Scientist: How does a small protein grip a site that mixes positive charges, aromatic rings and exposed loop backbone? The target is a bacterial N-acetylmuramoyl-L-alanine amidase, and the design is a 75-residue minibinder.

The target sequence is: MQLRKETEKIVIHCTATRADQEVNADIVKKWHIQRGFRTIGYHFLINRDGEIETGRDIEEVGAHAYGHNSTSIGVALAGGLDPNGKSADNYTDIQWDILRELLEDLVEQYPGVEIVGHNELSKKDCPCFDVQKWRDENRI

The starting binder is: ERIFKIFKDALKKLDKTVTYTEKLVEKDGEDYLAFTNTKTGKTFKMNLEAEDDNSLADSKGNVYQVIDGKLVKIN

Predicted starting complex, target first:
Amino acid sequence: MQLRKETEKIVIHCTATRADQEVNADIVKKWHIQRGFRTIGYHFLINRDGEIETGRDIEEVGAHAYGHNSTSIGVALAGGLDPNGKSADNYTDIQWDILRELLEDLVEQYPGVEIVGHNELSKKDCPCFDVQKWRDENRI
Amino acid sequence: ERIFKIFKDALKKLDKTVTYTEKLVEKDGEDYLAFTNTKTGKTFKMNLEAEDDNSLADSKGNVYQVIDGKLVKIN
Repeated sequence: MQLRKETEKIVIHCTATRADQEVNADIVKKWHIQRGFRTIGYHFLINRDGEIETGRDIEEVGAHAYGHNSTSIGVALAGGLDPNGKSADNYTDIQWDILRELLEDLVEQYPGVEIVGHNELSKKDCPCFDVQKWRDENRI
Repeated sequence: ERIFKIFKDALKKLDKTVTYTEKLVEKDGEDYLAFTNTKTGKTFKMNLEAEDDNSLADSKGNVYQVIDGKLVKIN
């Protein structure tokens, strides 16, 4: 187990799943192991019903953002695809509320941490919404 | 570079007579390094998002970590 060197960023992800797919930490762990990860790569998963499941211990190095894993916390929302498999911000009202609350707690724990979307660090659409615009609207 | 050496050394212990080539691959939303056995064509991959896991996957979905210089199956 490797510990993170420091906490520079919180990176927001999605699981890239449809609203009707069953998604939880055990399922994501299985998917990530199939991709060659040691275990689930995220630190937190916010399920469609707003339940927060923990993945890796918050102090561990994650597997969620190439080049940023040793200095970041990974937070994933279950969702991100419409019924046709296209990128969508179809998160539930409770998921949005829980994301805000979790980020407020993490920012208090890691003063000065930067909150970004995975799409700000890569060419991927994940998490399929504009994190900075959302932060401004929610005063985070 | 360092992670490549760790994996290449561990792969050599499986068969000292074989070299592996490495290649960056982008496929199906994944970025990974493919280590391909030059004799058989068999490939191990290291997913770049799991850059610090020290793990490889084979084509059958088995996952290995390098422990004490050896590949150890962890699933």

Colleague: It has to offer partners to polar groups that give up water, while fitting around the rings. All the structures and binding effects here are computed rather than measured, so they may be mistaken.

Scientist: The opening round makes the binder edits N47H, E51A and D53N. N47 rests on target F37, E51 meets target Y66, G67 and N69, and D53 holds target R38 and R56. Do these edits render the binder less effective?

Colleague: Yes, far less effective by prediction. No reliable bound arrangement emerges. Removing the carboxylates may cost hydrogen bonds and the salt bridge to target R56, but no single edit can be blamed.

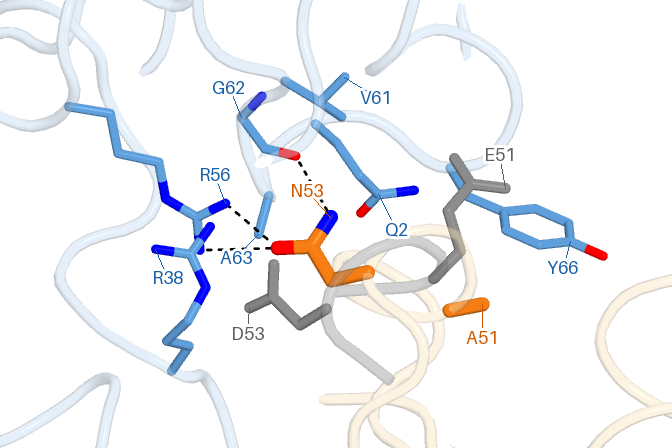
D53N and E51A near target R38, R56 and Y66, with old side chains gray, new ones orange and target residues blue. These views use one predicted model apiece and draw its polar contacts as dashes; the text goes by what most predictions agree on, which may be fewer bonds.

Scientist: Binder V63 lies against target I33 and G36. Is the V63K variant a stronger binder?

Colleague: No, it's predicted to be weaker. Lysine touches target I33 and hydrogen-bonds to its backbone but leaves G36, while binder I74 loses target R38. Compact valine probably fits this patch better.

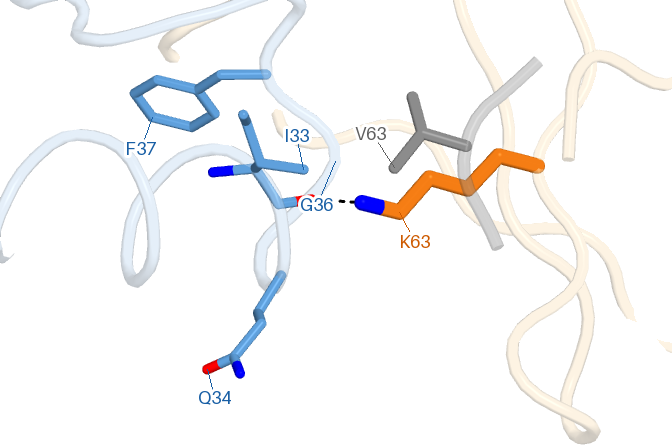
V63K beside target I33 and G36.

Scientist: Binder A50 sits on target F37, and E51 hydrogen-bonds to target N69 and the G67 backbone. Does A50L with E51T enhance binding?

Colleague: No, it sharply reduces predicted binding, and the binder's placement becomes uncertain. Leucine may crowd the ring, or threonine may fall short of glutamate's partners.

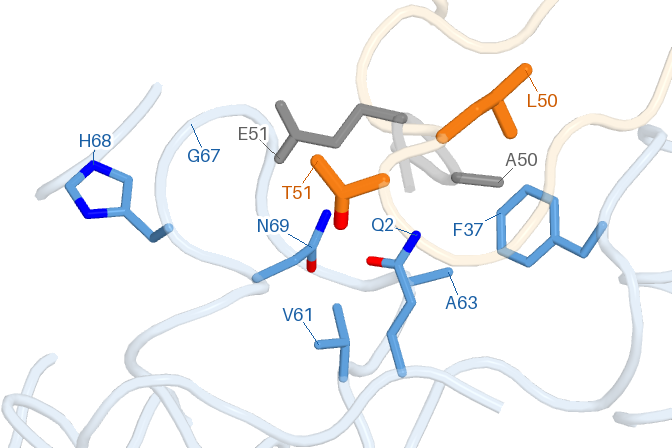
A50L and E51T, overlaid on the earlier design's pose, near target F37, G67 and N69.

Scientist: Binder K45 grazes target R35, E49 contacts target F37, H64, N69 and K124, and S55 hydrogen-bonds to target G36. What is your best estimate: do K45I, E49N and S55A together strengthen, weaken or preserve binding?

Colleague: They weaken it, by this estimate. N49 keeps the backbone bonds and adds a bond to target Y66, but loses F37 and the K124 salt bridge. A55 cannot make serine's hydrogen bond, and I45 stays marginal. The missing charge and hydroxyl are both plausible causes.

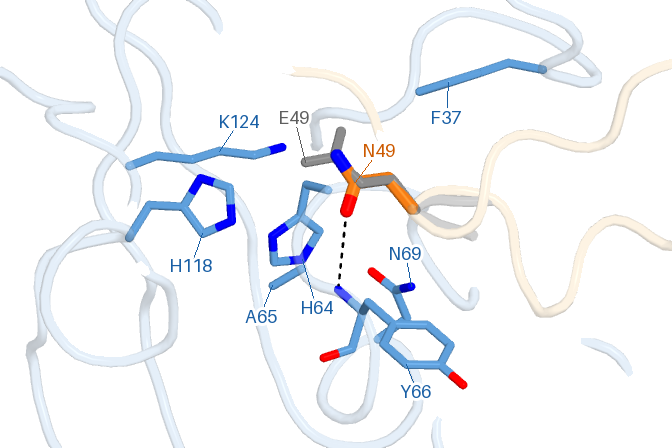
E49N among target F37, H64, Y66 and K124.

Scientist: Binder E49 and A50 both lean on target F37, while A57 skims target G36. Does a variant with E49M, A50R and A57V bind more tightly than the incumbent, still the starting design?

Colleague: No; modelled binding is much weaker, with no dependable structure of the complex. Methionine cannot pair with target K124, and arginine brings bulk and positive charge to a basic site, so either could contribute.

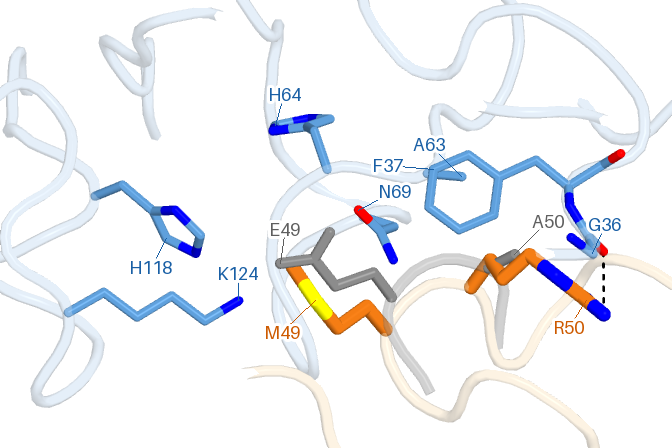
E49M and A50R near target F37, H64 and K124.

Scientist: Binder E30, on the second strand, rests against target R35. Does E30D render the binder less effective?

Colleague: No, it is predicted to be more effective and becomes the incumbent. D30 forms a salt bridge with target R35, binder N47 bonds to that arginine's backbone, and binder E49 settles against target H64. The shorter acid seems to place its charge better in this design.

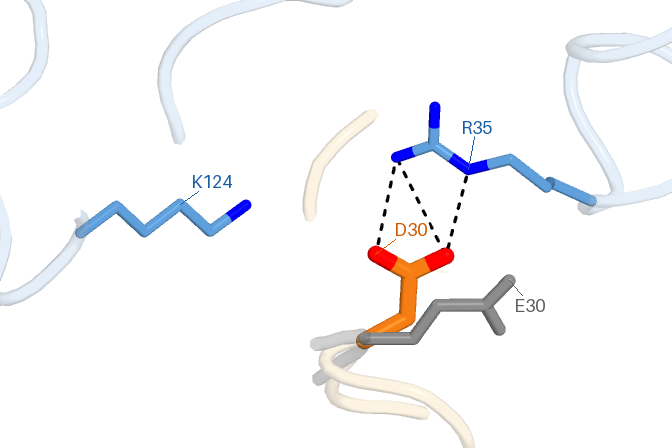
E30D with target R35 and K124.

Scientist: Binder A57, on the fourth strand, only brushes target G36. Is the A57V variant a stronger binder?

Colleague: No, it's computed to be weaker. Valine makes fuller contact with target G36, but binder N47 loses its bond to target R35, and binder E49 leaves target F37. The added bulk may shift neighbouring contacts.

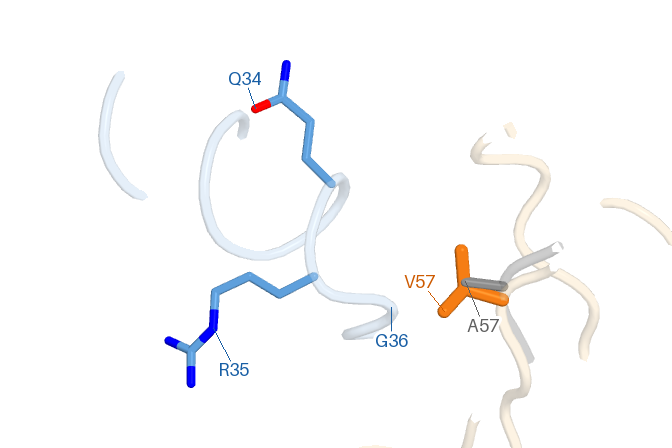
A57V beside target R35 and G36.

Scientist: This round pairs A57V, beside target G36, with K45L, where the lysine has no lasting target contact. Does the pair enhance binding?

Colleague: Yes, it enhances predicted binding, and both edits join D30 in the incumbent. V57 lies on target G36, and binder Y32 gains a hydrogen bond to the backbone of target R35. Since A57V alone loses, K45L makes the difference in this setting. Yet L45 has no lasting contact either, so its effect is presumably indirect.

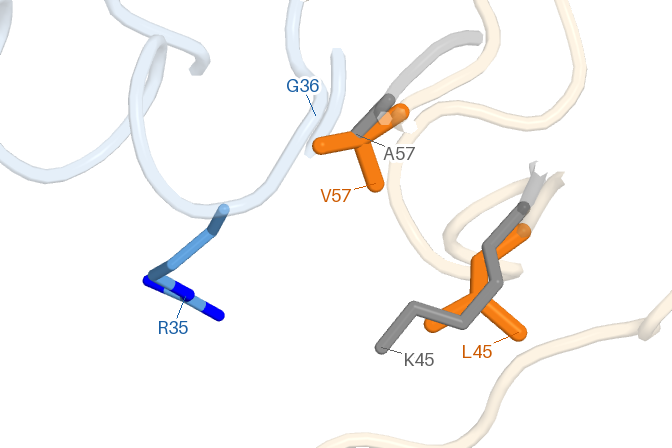
A57V and K45L near target R35 and G36.

Scientist: Binder L48 and E51 both touch target Y66, with E51 also bonding to target G67 and N69. Would you estimate that L48W with E51I strengthens, weakens or preserves binding?

Colleague: Weakens it greatly, by this estimate. Both new side chains still meet target Y66, but glutamate's hydrogen bonds vanish, as does binder Y32's. Hydrophobic contact seems a poor substitute, though tryptophan's size could also matter.

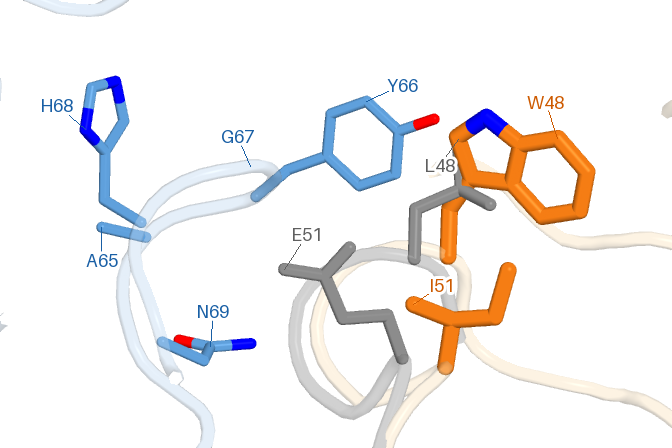
E51I and L48W around target Y66, G67 and N69.

Scientist: Binder N47 touches target F37 and bonds to the R35 backbone, E51 reaches target G67 and N69, and N54 grazes target Q2. With N47F, E51D and N54L, is binding tighter than the incumbent's?

Colleague: No; it is predicted to be far weaker. F47 contacts target R35 and F37 without the hydrogen bond, D51 keeps target N69 but misses G67, and L54 finds no steady partner. Binder Y32, E49 and V57 also lose contacts. Lost bonds to the target backbone may underlie the drop.

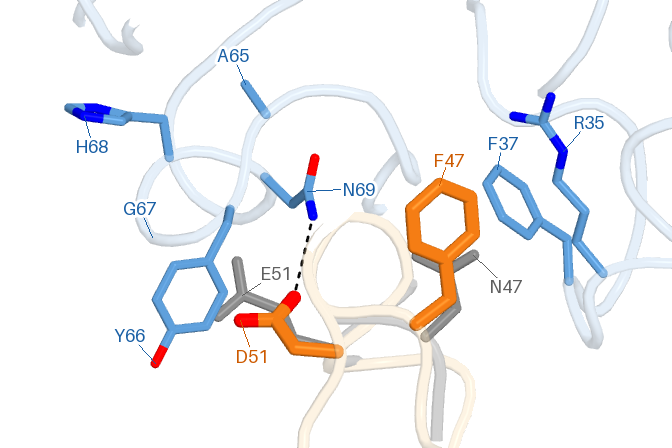
E51D and N47F near target R35, F37, G67 and N69.

Scientist: Binder D30 pairs with target R35, D52 meets target Q2 and V61, and N75 skims target I33. Do D30W, D52H and N75F render the binder less effective?

Colleague: Yes, less effective in the prediction. W30 lies against target R35, H52 adds target S70, and F75 rests on target I33. However, the salt bridges to target R35 and K124 disappear, and the new packing apparently fails to compensate.

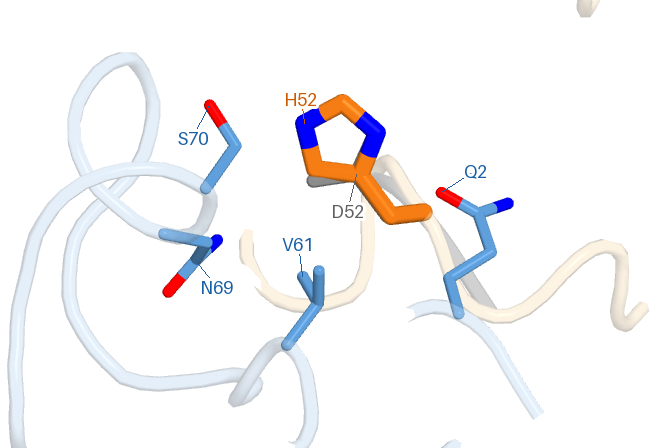
D52H beside target Q2, V61 and S70.

Scientist: Binder E51 bonds to target G67 and N69, and V63 covers target I33 and G36. Is the variant with E51M and V63H a stronger binder?

Colleague: No, it's expected to be weaker. H63 keeps valine's contacts and bonds to the backbone of target I33, but M51 retains only target Y66. Binder S55 loses its bond to target G36, and binder Q65 leaves target R38. Losing glutamate's hydrogen bonds is again a likely cost.

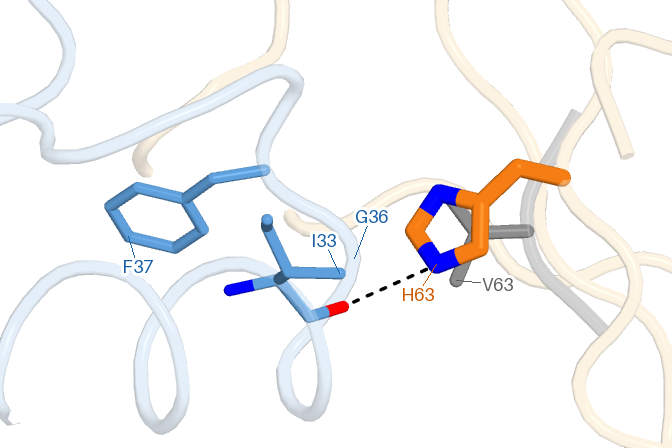
V63H against target I33, G36 and F37.

Scientist: Binder T17 and L56 have no persistent target contact, while D30 has its salt bridge to target R35. Does combining T17S, D30E and L56A enhance binding?

Colleague: Yes, it enhances computed binding, and all three are carried forward. The restored E30 only brushes target R35 and K124, A56 skims target G36, and S17 has no steady contact. Binder E49 gains a hydrogen bond to target H118, and binder D53 a salt bridge to target R38. A smaller residue at binder position 56 might let the loop seat better, but no edit is isolated.

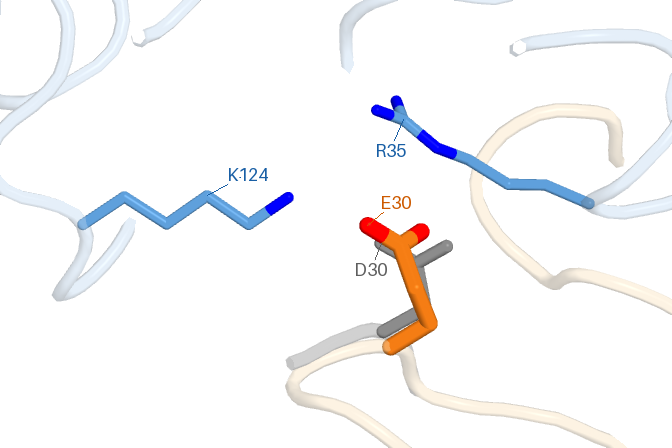
D30E with target R35 and K124.

Scientist: Binder S55 now hydrogen-bonds to the backbone of target G36 and R38. By your best estimate, does S55L strengthen, weaken or preserve binding?

Colleague: Weakens it severely, by this estimate. Leucine touches both residues but bonds to neither. Binder E49 loses target F37 and H118, and binder D53 its bridge to target R38. A small hydroxyl probably suits this close approach to backbone.

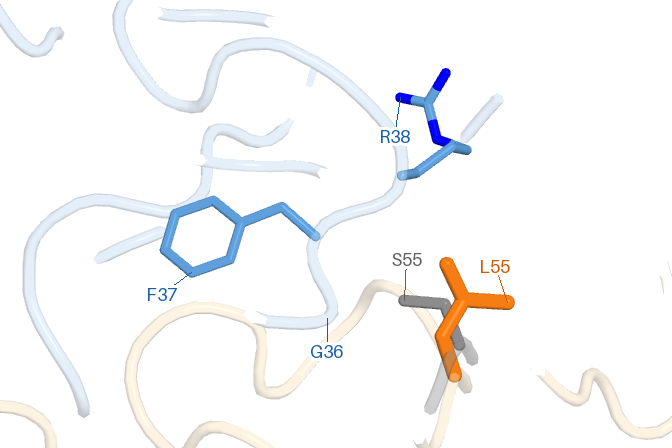
S55L beside target G36, F37 and R38.

Scientist: Binder A56 lies just within reach of target G36. Does the A56E variant bind more tightly than the incumbent?

Colleague: No; predicted binding is much weaker. E56 still hardly meets the target. Binder E30 gains salt bridges, but N47, E49 and D53 give up interactions with target R35, F37 and R38, respectively. The damage looks indirect, and the local contact doesn't explain its size.

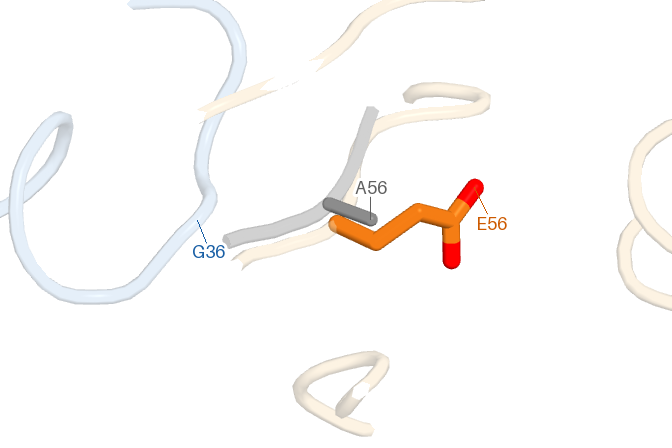
A56E next to target G36.

Scientist: S55E puts an acid in place of the binder serine that bonds to target G36 and R38. Does it render the binder less effective?

Colleague: Yes, far less effective as modelled. E55 touches target R38 without forming a salt bridge, the backbone bonds go, and binder E49, D53 and V57 lose contacts. As with leucine, a larger side chain seems unable to reproduce serine's geometry.

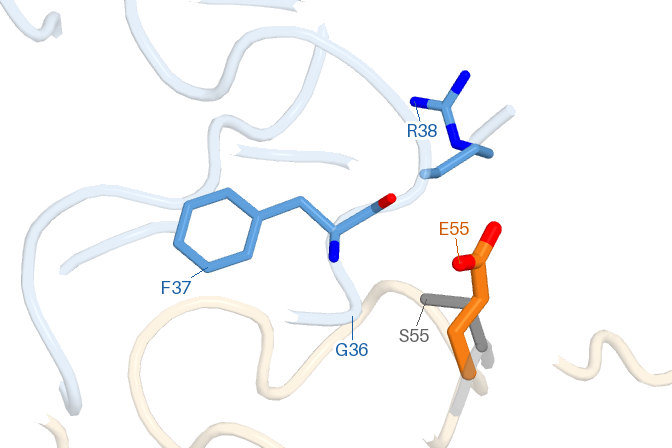
S55E near target G36, F37 and R38.

Scientist: Binder Y32 now only grazes target R35, and N54 does the same at target Q2. Is the variant with Y32F and N54R a stronger binder?

Colleague: No, it's predicted to be weaker. F32 stays peripheral, R54 settles on target Q2, and binder E30 pairs with target R35, but binder E49 loses target H118. That loss, or extra positive charge near a basic surface, could be responsible.

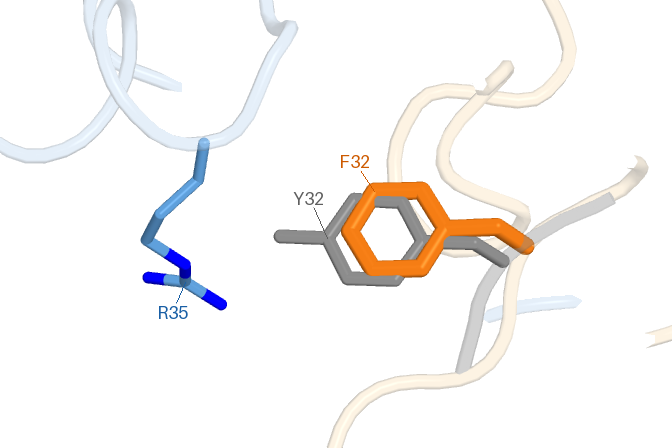
Y32F beside target R35.

Scientist: Which design comes out best overall?

Colleague: The one carrying T17S, K45L, L56A and A57V, with position 30 back at glutamate. It is predicted to bind far better than the start, and its interface is modelled with confidence.

Its sequence is: ERIFKIFKDALKKLDKSVTYTEKLVEKDGEDYLAFTNTKTGKTFLMNLEAEDDNSAVDSKGNVYQVIDGKLVKIN

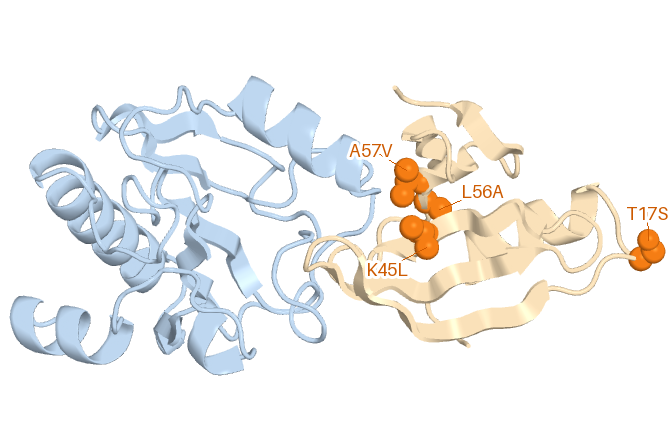
The whole final complex, with the target pale blue, the binder pale orange and side chains that differ from the start as orange spheres.

Scientist: So what does this target want from a binder?

Colleague: The predictions favor an acidic binder loop with well-placed hydrogen bonds. E49 reaches target H118 and K124, E51 bonds to target G67 and N69, and D53 pairs with target R38 and R56. On either side, binder N47 and S55 use small polar side chains to bond to the target backbone. The evidence is clearest for serine, since the others change only in combinations.

For packing, they favor modest nonpolar side chains on the binder: L48 on target Y66, A50 on target F37, V57 on target G36, and V63 and I74 around target I33. V57 helps only in the company of L45, position 56 does best with alanine among the designs tried, and either acid can serve at position 30.

They argue against bulk at binder position 55, glutamate at 56, lysine at 63, and exchanging the loop's hydrogen bonds and salt bridges for extra hydrophobic contact.